Student: The target is the YchJ-like middle NTF2-like domain-containing protein from Geothermobacter: MKVQPMIAADPETLVRQRVEAFRRRDFGFIYDSYHPEALFRQQFPDRDGYLRYAKEEIASQMRIERFRILKARQRQERAEVIFHQLLMTASGAQESFEMALLERIGGRWLYLGSQRMDRAMFQGRPEELGFADFETAPERIFF

The starting design is a 76-residue minibinder: SFFQRLFELVRPPLARFNYAFDFVTLVYGFMLAMEKKGKSDEEMKEIVKMLAEELDKAETAREVAEIIQRFRKEYA

Backbone model:
């Protein structure tokens, strides 16, 4: 079992590593992947607190059924990655688009958070979704 | 668990909205913060009941998130 996150060469690699960590229930990797200034850190300032939450809720009530990256862009040390996923939750299937926000610090890409848009809120094919579509999203709950 | 039972108090007002998983995350973060401040099980239960009453009045997901964060600021 790896104790430290592997260095991601690019922002898409970090996003994929996080998906695989969720699937194998490696919530330590998830916690450690977050940028020190991420809002996530304000929500879960204590690592053991997050691990308890994840074991009680994420592990038993959420599964990433499908996942694919649609687009990515990078400007210097900041990056945005749009992905499409199907989550199976206790309340049913949730199909959504997310735009991950990432920053590189000390050669490592770290996760700031994401913006989320239900699939139904976008009238085009997934391949037509662009970064501007997230500028007009009515709700922004980052994690 | 106790936290799961507390969450059941807010599930009805939250069920009106998409983003249920996001709200679970916000509420659990709040409950963890209260526990870390040393609130008793009874105190947390009463605070979560008050939260549920406020959430029942919310009309948007943004309002839900704002109410939860306000409670966190006030009680944790």

What does the site look like?

Tutor: The binder's second helix lies across the target's F44, Y53, I58, M62 and F143. Around this hydrophobic surface, binder D22 and E35 form salt bridges with target R116 and R52, respectively. All structures and binding effects here are computed rather than measured, so they may be mistaken.

Student: I can only afford variants that improve binding. Does A61H qualify?

Tutor: It doesn't; predicted binding is flat. A61, in the binder's fourth helix, only grazes target E139, and histidine finds no lasting contact. Alanine stays.

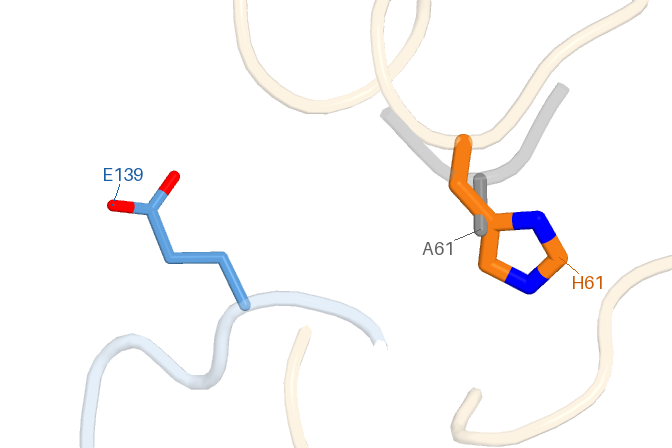
A61H near target E139, with the old side chain gray, the new one orange and target residues blue. These views use one predicted model apiece and draw its polar contacts as dashes; the text counts only contacts that most of the models share.

Student: A quick check on Y28N: gain, loss, or wash?

Tutor: A predicted loss. Y28, on the second helix, rests against target Y53 and E57 and hydrogen-bonds to E57. Asparagine probably lacks the reach and surface to replace it, though this variant has no reliable bound model.

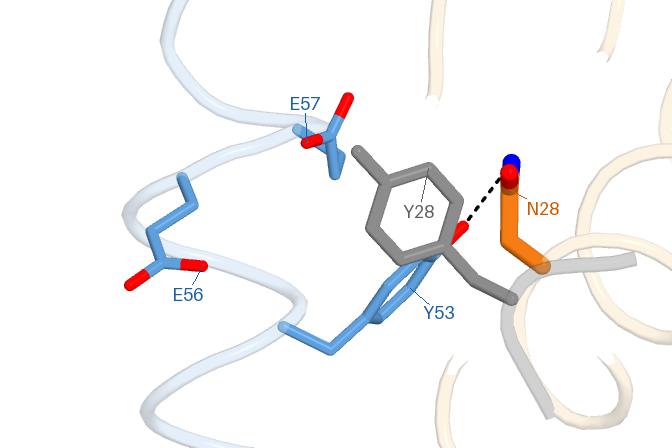
Y28N beside target Y53, E56 and E57.

Student: Does R62Y retain, exceed, or fall short of the starting design's binding?

Tutor: It is predicted to retain it. Arginine on the fourth helix skims target P138 and E139, while tyrosine settles against E139. Other contacts shift without net benefit, so the starting design stands.

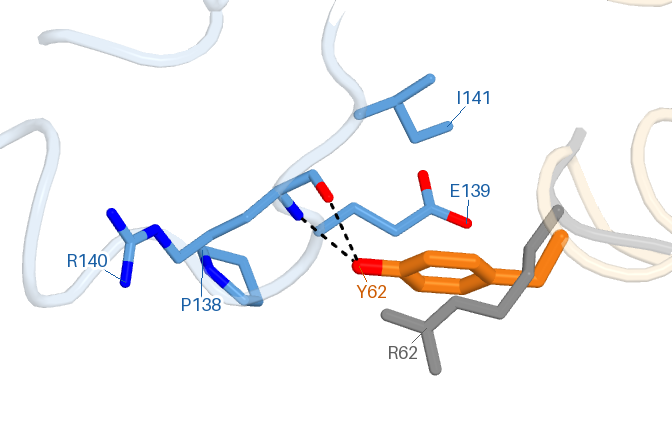
R62Y with target P138, E139, R140 and I141.

Student: Does T25A reduce affinity?

Tutor: No, it greatly raises predicted affinity. T25, on the second helix, sits among target F44, Y53 and F143, hydrogen-bonding to Y53 and, through its backbone, to Q43. Alanine keeps only the Y53 packing, but binder R11 gains a salt bridge to target E57, and binder Y19 a hydrogen bond to the backbone of target R116. A smaller, helix-friendly residue may let the binder seat better. This becomes the best design so far.

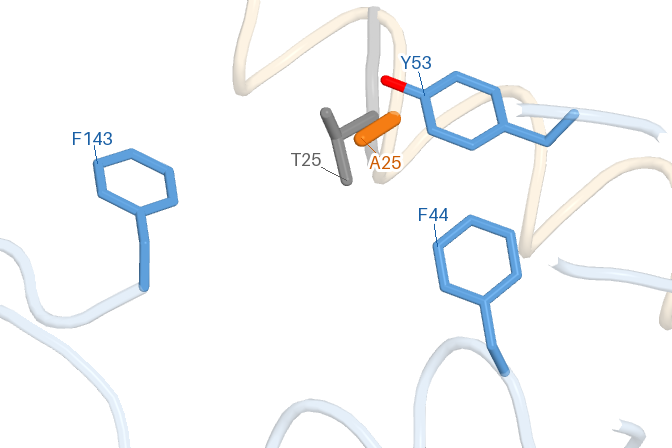
T25A among target F44, Y53 and F143.

Student: Could adding D22T give a tighter hold?

Tutor: No, the modelled hold is far looser. Binder D22 lies against target R116 and F143, pairing its charge with the arginine. Neutral threonine merely brushes F143. Losing the salt bridge is the likely cause, though binder R11 also parts from target E57.

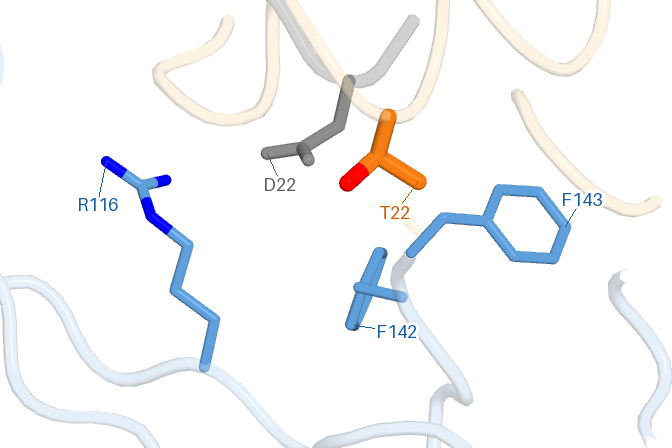
D22T near target R116, F142 and F143.

Student: Does L32T earn a place in my budget?

Tutor: No, predicted binding drops sharply. L32, further along the second helix, covers target F44, G49 and R52. The variant cannot be placed with confidence, but a shorter, more polar side chain would plausibly cover that patch poorly.

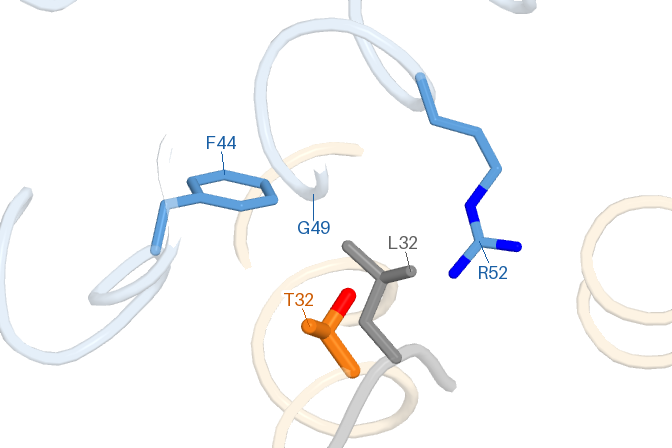
L32T beside target F44, G49 and R52.

Student: Is A25V a gain, a loss, or a wash?

Tutor: A large predicted loss. Alanine fits against target Y53, whereas valine yields no dependable bound structure. Like threonine, valine branches next to the backbone, suggesting that this shape suits the position badly regardless of polarity.

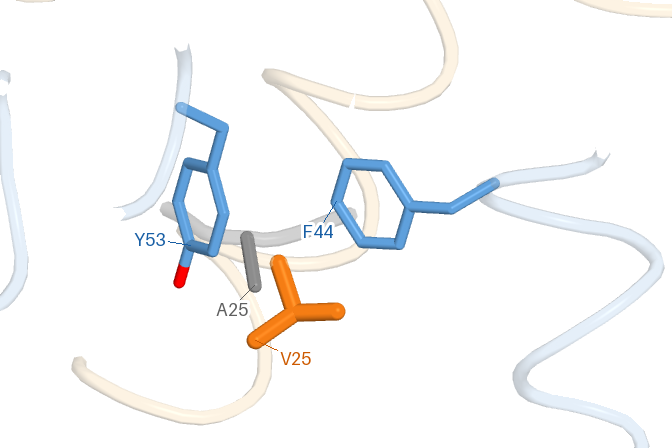
A25V with target F44 and Y53.

Student: Does F23V match, beat, or trail the best design so far?

Tutor: It trails in predicted binding. F23, on the second helix, meets target F143, while valine makes no stable contact, presumably because it cannot reach as far.

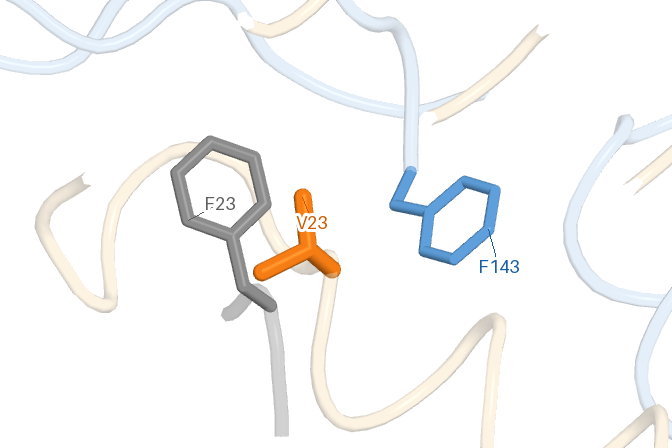
F23V near target F143.

Student: Does F7I lower affinity?

Tutor: No, computed affinity rises a great deal. F7, on the first helix, leans on target E57, which isoleucine hardly reaches, and binder S1 gains a hydrogen bond to target E56. These contacts don't readily explain so large a gain. The best design so far now carries T25A+F7I.

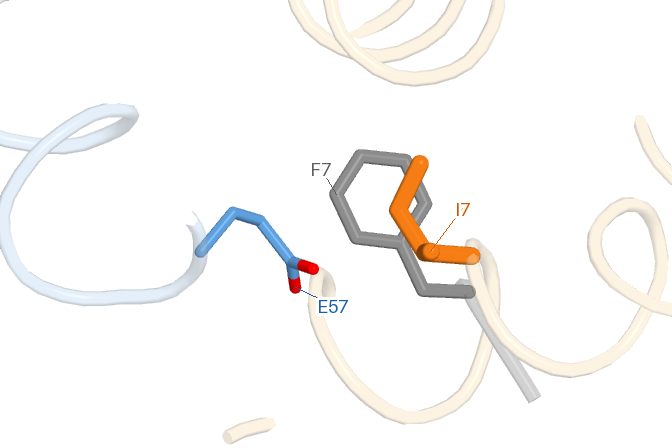
F7I beside target E57.

Student: Could N18K tighten the hold?

Tutor: No, the expected hold stays similar. N18, in a binder loop, touches and hydrogen-bonds to target D118. Lysine keeps the packing but forms no salt bridge despite its complementary charge. It isn't carried forward.

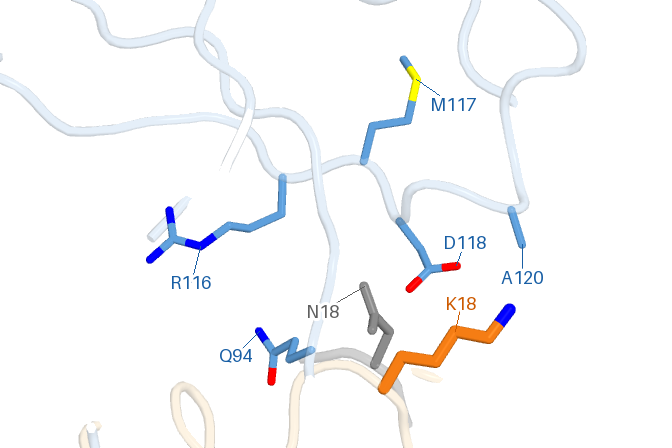
N18K with target Q94, R116 and D118.

Student: Does L26Q qualify as an improvement worth paying for?

Tutor: It doesn't; computed binding is level. Both side chains lie against target Q43 from the second helix, so this polar neighbour seems not to need a hydrophobic partner. Leucine stays.

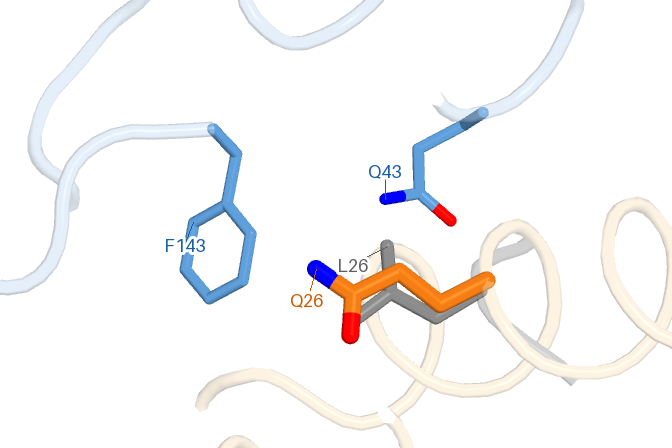
L26Q near target Q43 and F143.

Student: And G29A in this round: gain, loss, or wash?

Tutor: A predicted wash. Glycine on the second helix scarcely meets target Q43 and F44, and alanine's methyl group reaches both. There appears to be room for it but little reward, so glycine remains.

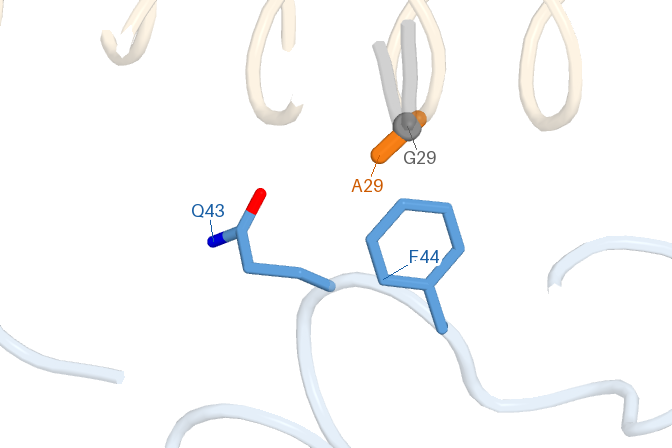
G29A beside target Q43 and F44.

Student: Does V24L retain, exceed, or fall short of the binding of the best design so far?

Tutor: It falls short in the prediction. V24, on the second helix, rests on target E57, and leucine loses that contact despite being larger. Binder Y19 and D22 also shift off target F143, hinting that the different shape disturbs the surrounding fit.

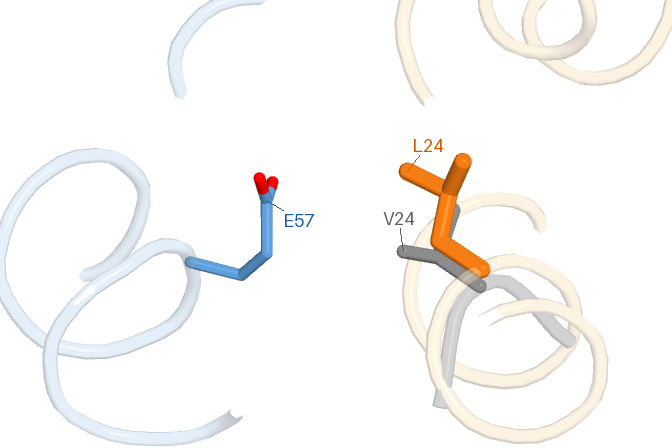
V24L near target E57.

Student: Does N18R weaken affinity?

Tutor: No, predicted affinity is about the same. Arginine replaces the loop asparagine's hydrogen bond to target D118 with a salt bridge. The cost of desolvating and ordering a long charged side chain may cancel the benefit. Asparagine is kept.

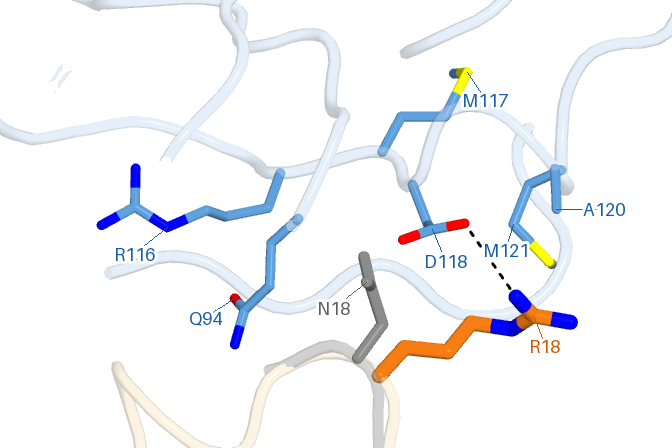
N18R with target R116, D118 and M121.

Student: Could A25P give a firmer grip?

Tutor: No, the modelled grip is similar, and alanine stays. Both residues nestle against target F44 and Y53. Proline often disrupts helices, but its compact ring may be tolerated this early in the second helix.

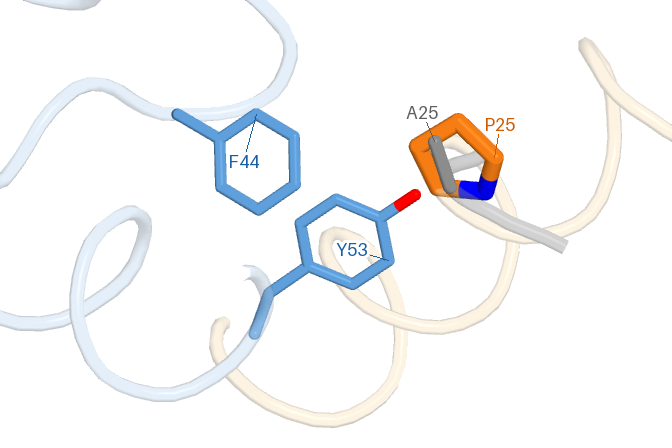
A25P beside target F44 and Y53.

Student: Would A25W make my budget for better binders?

Tutor: No, predicted binding goes down. Tryptophan keeps alanine's contacts with target F44 and Y53 and adds F40, Q43 and F143. Touching more need not mean fitting better, and its bulk may keep the helix from seating well.

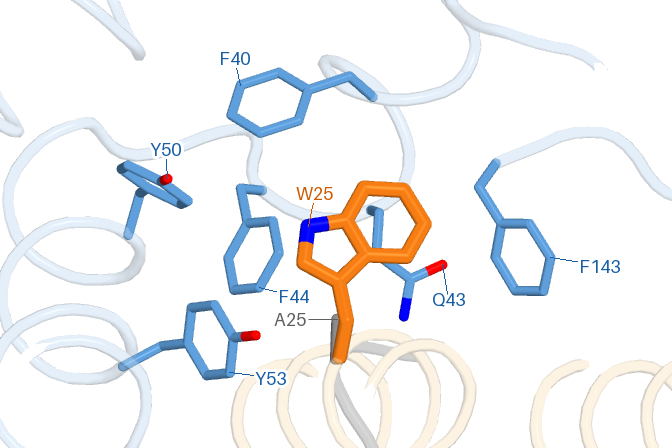
A25W among target F40, Q43, F44, Y53 and F143.

Student: Which design ranks highest overall?

Tutor: T25A+F7I, predicted to bind far better than the start: SFFQRLIELVRPPLARFNYAFDFVALVYGFMLAMEKKGKSDEEMKEIVKMLAEELDKAETAREVAEIIQRFRKEYA

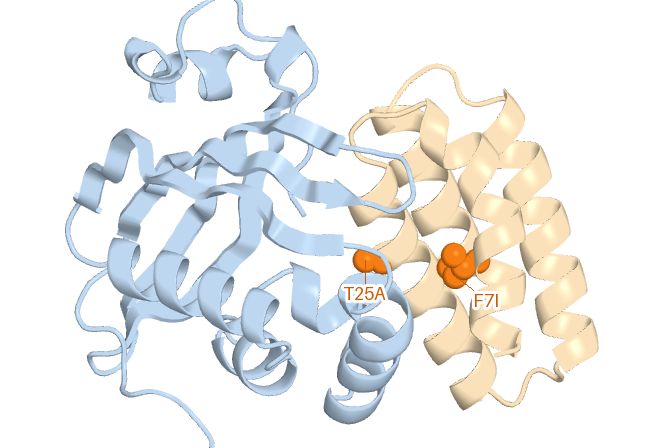
The final complex, with the target pale blue, the binder pale orange and the substituted side chains I7 and A25 as orange spheres.

Student: So what does this target want from a binder?

Tutor: The predictions favor a closely seated second helix. On the binder, that means acidic D22 facing target R116, aromatic F23 against target F143, V24 against target E57, aromatic Y28 across target Y53 and E57, and hydrophobic L32 over target F44, G49 and R52. Binder position 25 does best with compact alanine or proline, and position 7 with isoleucine over phenylalanine. Positions 18, 26, 29, 61 and 62 accept the substitutions tried without benefit.

The predictions argue against shrinking binder F23, Y28 or L32, neutralizing D22, lengthening V24, or putting threonine, valine or bulky tryptophan at position 25.